# Side-chain swaps in a nanobody against an OB domain-containing protein

The nanobody covers two neighbouring patches of its target, an OB domain-containing protein. One is a loop presenting tryptophan and glutamine. The other combines aromatic side chains, on and beside strands, with a helical segment bearing isoleucine and charged residues.

Target sequence: MVNEVKYQDFAYNIGKVVKIRGKVAKEIWQHMTTIINSHDNMEYFDMEENYQIVVYSKDLISRSGTVELTGELIKIEGKHKNPKSKIHDDFYEFQLIVDSWKEVEID

Starting nanobody: EVQLVESGGGLVQPGGSLTLSCAASGFTFRRYFMAWYRQAPGKKRELVAGINPNGVTEYMDSVKGRFTISRDNAKNSVYLQMNSLRAEDTAVYYCARHNSGGPDEDSVDHWGQGTLVTVSS

Predicted complex (target, then binder):
């Protein structure tokens, strides 16, 4: 069974299929991005008021309510365009390749 | 207008500690990569530490384990805790905002005025 994870647990779930809950973001924060050939749509997803994640999907989610996403958690590590930089080895982001999603009814 | 105002610099003995603060205004602070840079006399400005909107940090090798960057989005502030200071840490330290186009060094679009840190016996 695929479990819902919180962003604090992402480091323990790299490469696993997970569920996350949140809303498609209205305001975009700065993120690293990559190309996922099989998942052409890129959206920004607010899990909580303090955490935003980039998600890649085959079909735009574009919902205003709470959504549950199921997908593969990936870790994006930064490479500086200037190869003389020594700092980027530590920089990273977690992102999600979405397999499926559903709206969540909140009562 | 965007403003970044550093404070907390001063004279300190080797092995000592300082906390630098950067007060930000004029933009939506929580959405931006923020960084500390430093410039010693006669040397190029170099990245010391960075922090992204989600709180992920990165550091230059020579300060890892001694310096800690942090942010307080409620106070629109970035901090640099500097411990175990060495003579080679002497520099003017600058708060920097990276533009929305990406997190690389070439994307700094605003600098603070700088705060001087002197590490000397």
């Amino acid at each position: 069974m695929v479990n819902e994870v919180k962003y604090q647990d992402f480091a323990y779930n790299i490469g696993k299929v997970v569920k996350i809950r949140g809303k498609v973001a209205k305001e975009i924060w700065q993120h690293m991005t990559t190309i996922i050939n099989s998942h052409d749509n890129m959206e920004y997803f607010d899990m909580e008021e303090n955490y935003q994640i980039v998600v890649y999907s085959k079909d735009l989610i574009s919902r205003s309510g709470t959504v549950e996403l199921t997908g593969e958690l990936i870790k994006i590590e930064g490479k500086h365009k200037n190869p003389k930089s020594k700092i980027h080895d530590d920089f990273y982001e977690f992102q999600l390749i979405v397999d499926s999603w559903k709206e969540v009814e909140i009562d | 207008e965007v403003q970044l105002v550093e404070s907390g610099g001063g004279l300190v003995q080797p092995g000592g500690s300082l906390t630098l603060s950067c007060a930000a205004s004029g933009f939506t602070f929580r959405r931006y990569f923020m960084a500390w840079y430093r410039q010693a006399p006669g040397k190029k400005r170099e990245l010391v530490a960075g922090i992204n909107p989600n709180g992920v940090t990165e550091y230059m090798d020579s300060v890892k384990g001694r310096f800690t960057i942090s942010r307080d989005n409620a106070k629109n502030s970035v901090y640099l805790q500097m411990n175990s200071l060495r003579a080679e840490d002497t520099a003017v330290y600058y708060c920097a905002r990276h533009n929305s186009g990406g997190p690389d060094e070439d994307s700094v679009d605003h600098w603070g005025q700088g705060t001087l840190v002197t590490v000397s016996s």

All structures and outcomes here are computed rather than measured, so real binding may differ. Numbering is sequential along each chain and follows no antibody scheme.

At the start, the binder's CDR1 lies against target W29 and Q30, and the backbone of binder R31, F33, H98 and N99 hydrogen-bonds to that glutamine. Binder F33, N52, V56, E58 and P103 gather around target F91. Each candidate is made from the running best, initially this design, and compared with it.

## R31Y, Y32F and V56I

The predicted change in binding for R31Y, Y32F and V56I is a decrease. Beforehand, binder R31 rests against target I28 and W29, binder Y32 against target Q30, and binder V56 against target F91 and Y92. The candidate cannot be placed reliably on the target, so its new contacts are unknown.

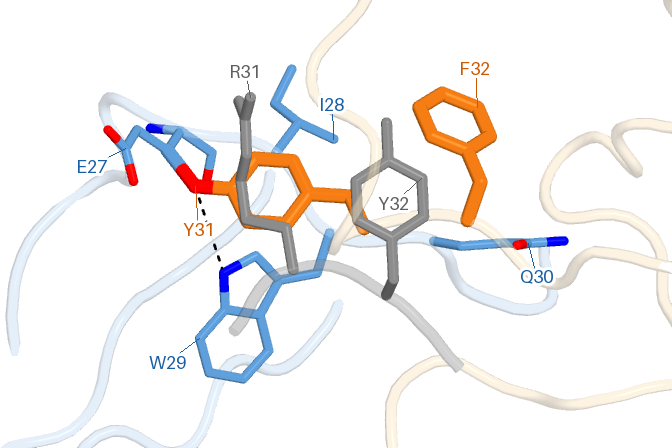
R31Y and Y32F, with old side chains in gray, new ones in orange, and target E27, I28, W29 and Q30 in blue. Throughout, dashed lines are the polar contacts of just the one model drawn; only those that persist from model to model count as bonds in the text.

## Y32Q, F33E and D104S

Next to the running best, the Y32Q, F33E and D104S candidate is predicted to bind worse. It removes the rings that meet target Q30 and F91, along with the aspartate beside target H80. A charge near target F91 may be costly, but the pose is uncertain and no swap can be singled out.

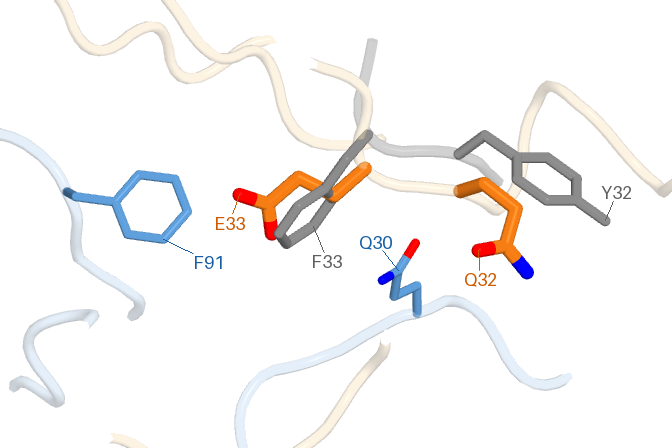
F33E and Y32Q beside target Q30 and F91.

## R31Y

After R31Y alone, the modelled interface is plausibly less stable. Tyrosine may fit against target I28 and W29 less readily than flexible arginine, and it removes a positive charge near target E27. No dependable pose is available to confirm either explanation.

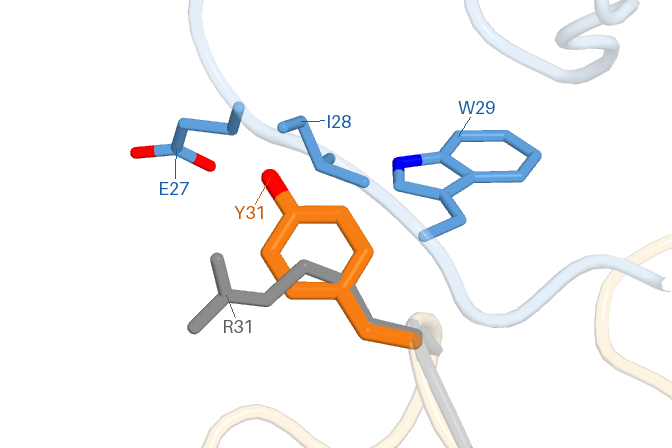
R31Y laid onto the earlier design's pose, with target E27, I28 and W29.

## Y32H, N54D and N99H

If Y32H, N54D and N99H are made, the binder is expected to bind worse. Binder Y32 and N99 originally contact target Q30, while binder N54 touches target W29 and Y51 and hydrogen-bonds to the backbone of target Q52. Aspartate lacks asparagine's donor group, which could matter, but combined swaps and an unresolved pose leave the cause open.

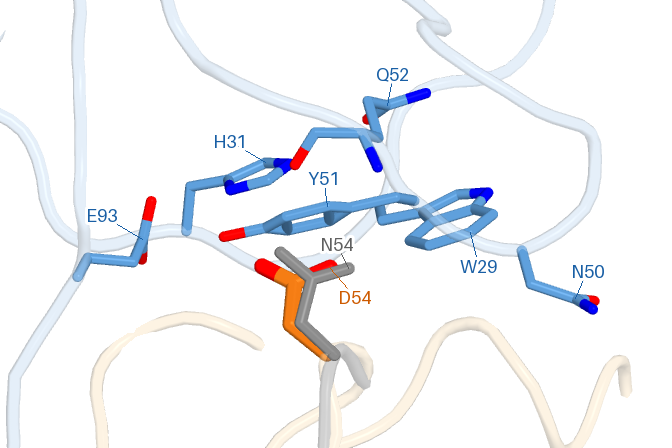
N54D overlaid on the earlier pose, near target W29, Y51, Q52 and E93.

## N54W

In the N54W candidate, the binder's predicted hold on the target is weaker. A large indole replaces the small amide that bonds to the backbone of target Q52. The new placement is uncertain, but tryptophan is unlikely to reproduce that geometry.

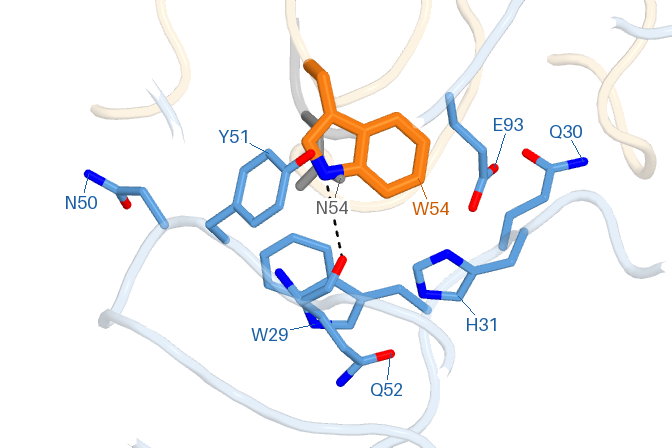
N54W among target W29, H31, Y51 and Q52.

## Y32F

The computed binding outlook for Y32F is likely negative. The swap removes only the hydroxyl from the ring lying against target Q30. That group may help in this polar setting, although the candidate gives no trustworthy contacts to show how.

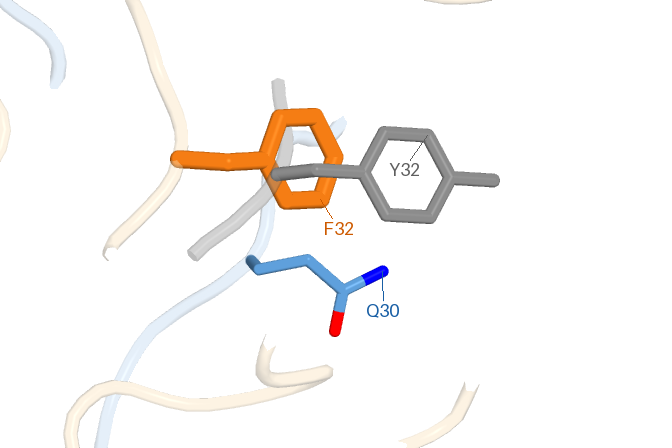
Y32F beside target Q30.

## Y32W

For Y32W, predicted binding decreases. Tryptophan offers target Q30 a broader ring than tyrosine, yet no reliable arrangement emerges. Together with Y32F, this suggests that aromatic character alone is insufficient here.

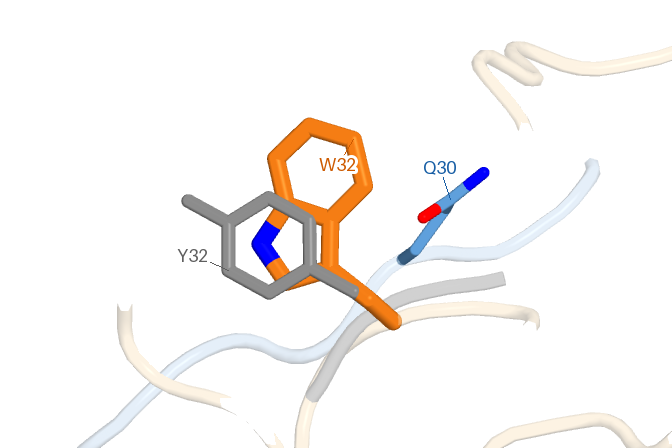
Y32W beside target Q30.

## Y32T, Y59F and G101S

Compared with the running best, the Y32T, Y59F and G101S candidate is modelled to bind worse. Binder Y32 originally leans on target Q30, which binder G101 only grazes, and binder Y59 skims target K86, I87 and D90. With the new pose unsettled, contacts do not explain the loss.

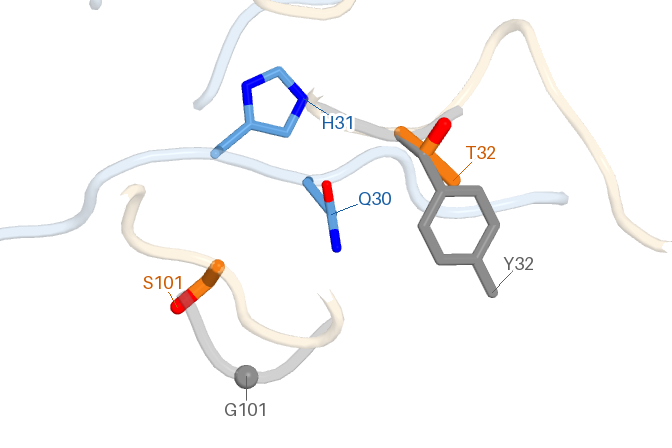
G101S and Y32T superimposed on the earlier pose, with target Q30 and H31.

## F33L

The predicted interface after F33L is plausibly less stable. Binder F33 meets target F91 with its ring and target Q30 with its backbone. Leucine remains hydrophobic but has a different shape, and its contacts cannot be assigned. The starting design is still the running best.

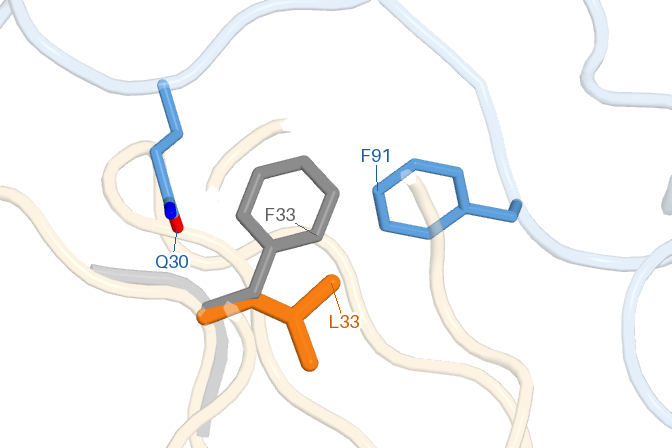
F33L laid onto the earlier pose, with target Q30 and F91.

## G102E

If G102E is made, the binder is predicted to bind far better. Glycine at this CDR3 position has no steady partner, whereas glutamate reaches target M32. Its methylene groups can lie against methionine, and replacing glycine may also restrain the loop. G102E is carried forward.

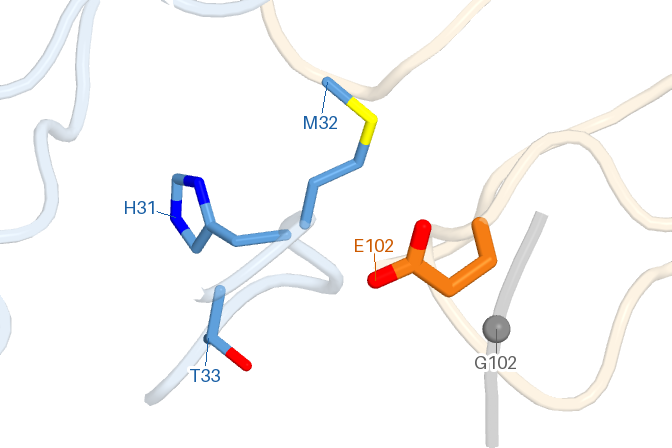
G102E near target H31, M32 and T33.

## N54F

With N54F, the binder's modelled hold is weaker. Phenylalanine touches target W29, H31, Y51 and E93 but gives up the hydrogen bond to the backbone of target Q52. Elsewhere, binder N52 gains a bond to the backbone of target Y92, binder R30 loses its bond to that of target N50, and binder P53 leaves target W29. The wider contact apparently fails to repay these losses.

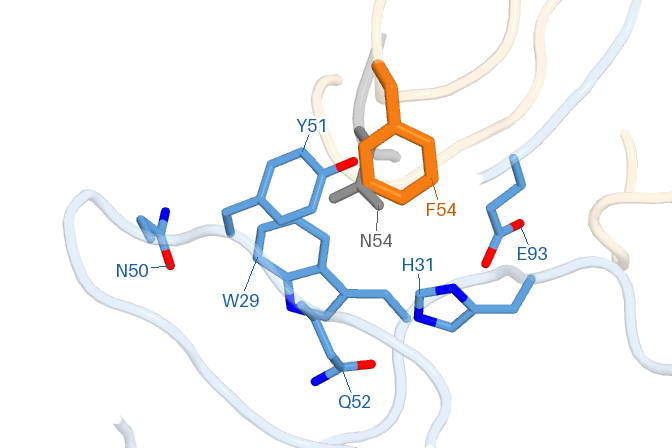
N54F among target W29, H31, Y51, Q52 and E93.

## V56G

The predicted binding outlook for V56G is likely negative. Valine in CDR2 covers target F91 and Y92, while glycine only brushes the former. Binder E58 also loses contact with target I87. This aromatic patch seems to need a side chain against it.

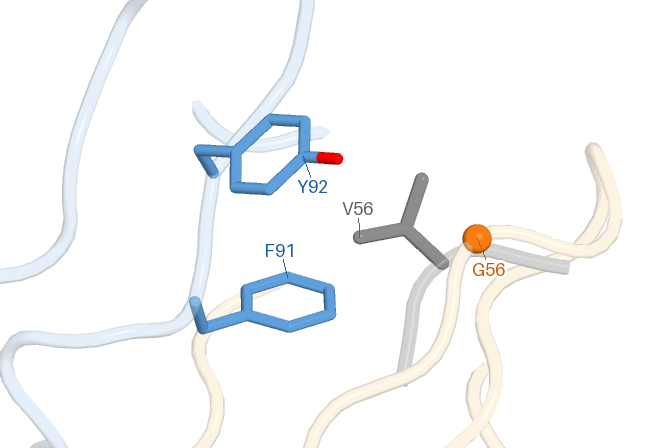
V56G beside target F91 and Y92.

## T28R

The computed change in binding for T28R is a large decrease. Binder T28, in CDR1, makes only glancing contact with target E27. Arginine might seem a natural partner for that acid, but the candidate has no dependable pose, and the old contact does not explain so large a loss.

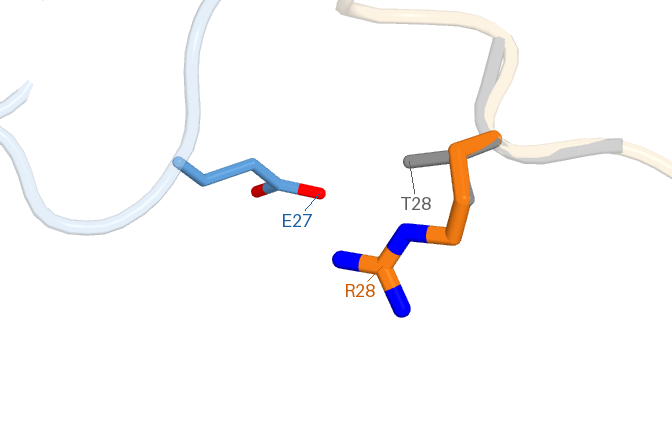
T28R overlaid on the earlier pose, near target E27.

## V56Y, E58G and P103L

Next to the running best, the V56Y, E58G and P103L candidate is expected to bind better. Binder Y56 hydrogen-bonds to target Y51 and spreads over target Y51, Y92, E93 and F94, a setting suited to a ring with a polar tip. Binder G58 largely withdraws from target I87 and F91. Binder L103 now covers that hydrophobic pair, whereas proline met target M32, G78 and F91. The gain belongs to the swaps as a set, and all three are carried forward.

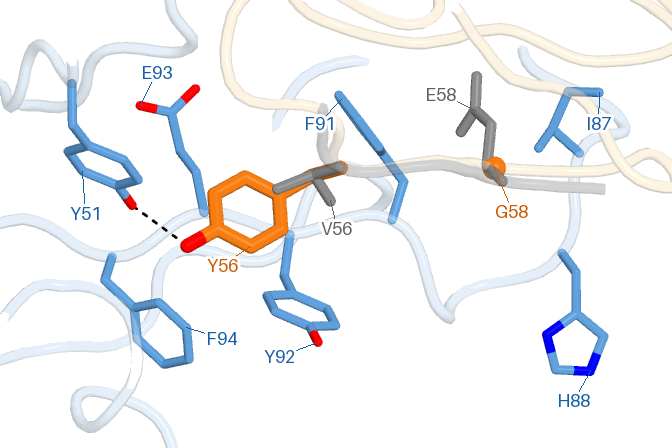
V56Y and E58G with target Y51, I87, F91, Y92, E93 and F94.

## N54M

After N54M, the computed interface is plausibly far less stable. Like phenylalanine, methionine reaches target W29, H31, Y51 and E93 but forfeits the bond to the backbone of target Q52. In CDR3, binder E102 loses target M32, and binder L103 shifts from target I87 to H88. Again, a well-placed amide appears to be worth more than added hydrophobic surface.

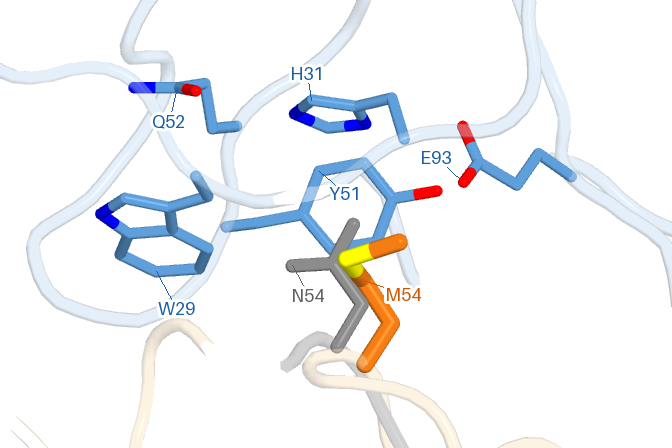
N54M among target W29, H31, Y51, Q52 and E93.

## F33V

If F33V is made, the binder is predicted to bind better. Valine keeps the backbone hydrogen bond to target Q30 and drops the contact with target F91, so contacts alone do not explain the gain. Its compact, beta-branched shape may support the backbone in a way leucine does not, though leucine was tried in a different background. F33V is carried forward.

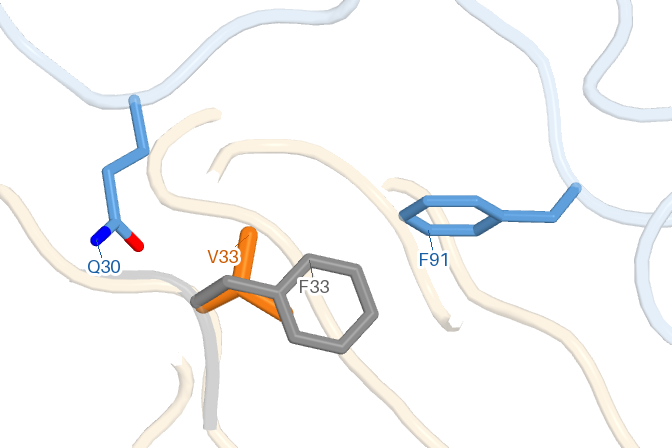
F33V with target Q30 and F91.

## Y32T

In the Y32T candidate, the binder's predicted hold is essentially unchanged. Threonine sits against target Q30 as tyrosine does, suggesting that a ring is dispensable in this background. Both residues carry a hydroxyl, though no bond from it is evident. The running best keeps Y32.

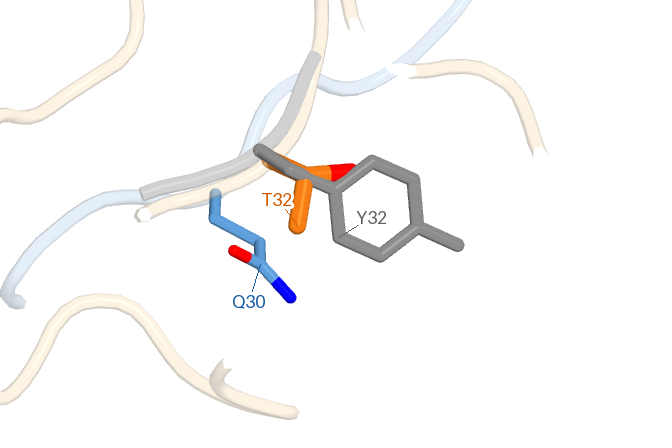
Y32T beside target Q30.

## N52W

The modelled binding outlook for N52W is likely to be strongly negative. Binder N52 sits against target F91, where tryptophan might be supposed to stack. Instead the candidate cannot be positioned with confidence, perhaps because this part of CDR2 has no room for an indole.

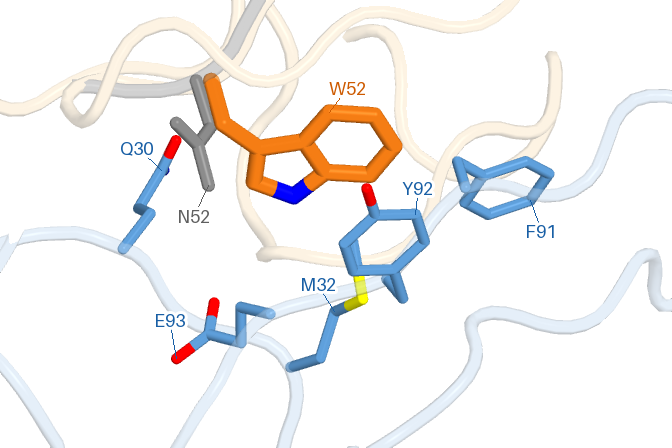
N52W near target Q30, M32, F91, Y92 and E93.

## R31Y, Y32F and G101F

For R31Y, Y32F and G101F together, predicted binding decreases. Binder Y31 retains the contacts with target E27 and W29 and the backbone bond to target Q30, but loses the salt bridge that arginine makes with target E27 in the running best. Binder F32 still meets target Q30, and binder F101 settles against target H31 and M32, which glycine only grazed. Binder V33 and N54 gain contact with target Q30 and W29, respectively. The lost charge pair is a plausible cause, consistent with R31Y alone, but the other swaps may contribute.

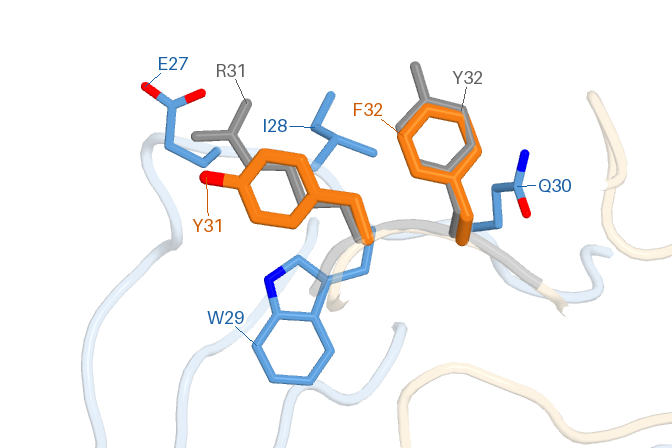
R31Y and Y32F with target E27, I28, W29 and Q30.

## The resulting design and what the target wants

The best design overall carries F33V, V56Y, E58G, G102E and P103L. It is predicted to bind far better than the start, and its interface is modelled with confidence.

Final nanobody: EVQLVESGGGLVQPGGSLTLSCAASGFTFRRYVMAWYRQAPGKKRELVAGINPNGYTGYMDSVKGRFTISRDNAKNSVYLQMNSLRAEDTAVYYCARHNSGELDEDSVDHWGQGTLVTVSS

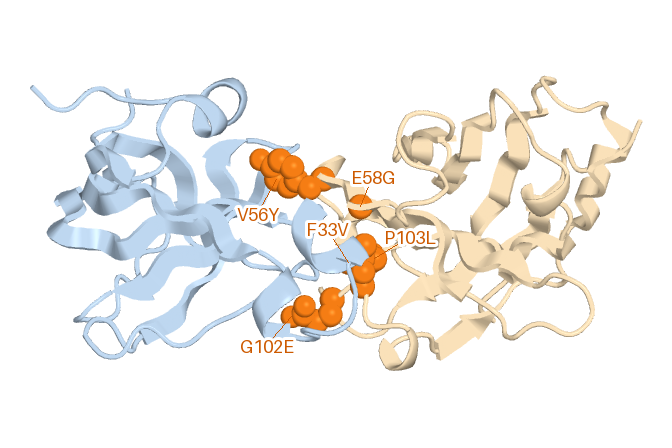
The whole final complex, with the target pale blue, the binder pale orange and the side chains that differ from the start as orange spheres.

Along the target's E27 to Q30 loop, the predictions favor arginine at binder position 31 to pair with target E27, and backbone hydrogen bonds from binder positions 31, 33 and 98 to target Q30. Binder R30 and P53 flank target W29. Compact valine suits binder position 33, with tyrosine or, in the final background, threonine at 32.

Across the aromatic patch, they favor small amides at binder positions 52 and 54, the latter bonding to the backbone of target Q52. They also favor binder Y56, G58 and L103 as a set, with the tyrosine against the strands and the leucine over target I87 and F91. Glutamate suits binder position 102, which first meets target M32 and in the final model forms a salt bridge with target K81. The framework contributes too, with binder L47 against target I87 and binder K64 paired with target D90.

The predictions argue against arginine at binder position 28, tyrosine at 31, phenylalanine or tryptophan at 32, bulky hydrophobic residues at 52 or 54, and glycine at 56. On this surface, they favor added contact that leaves the key hydrogen bonds and charge pairs in place.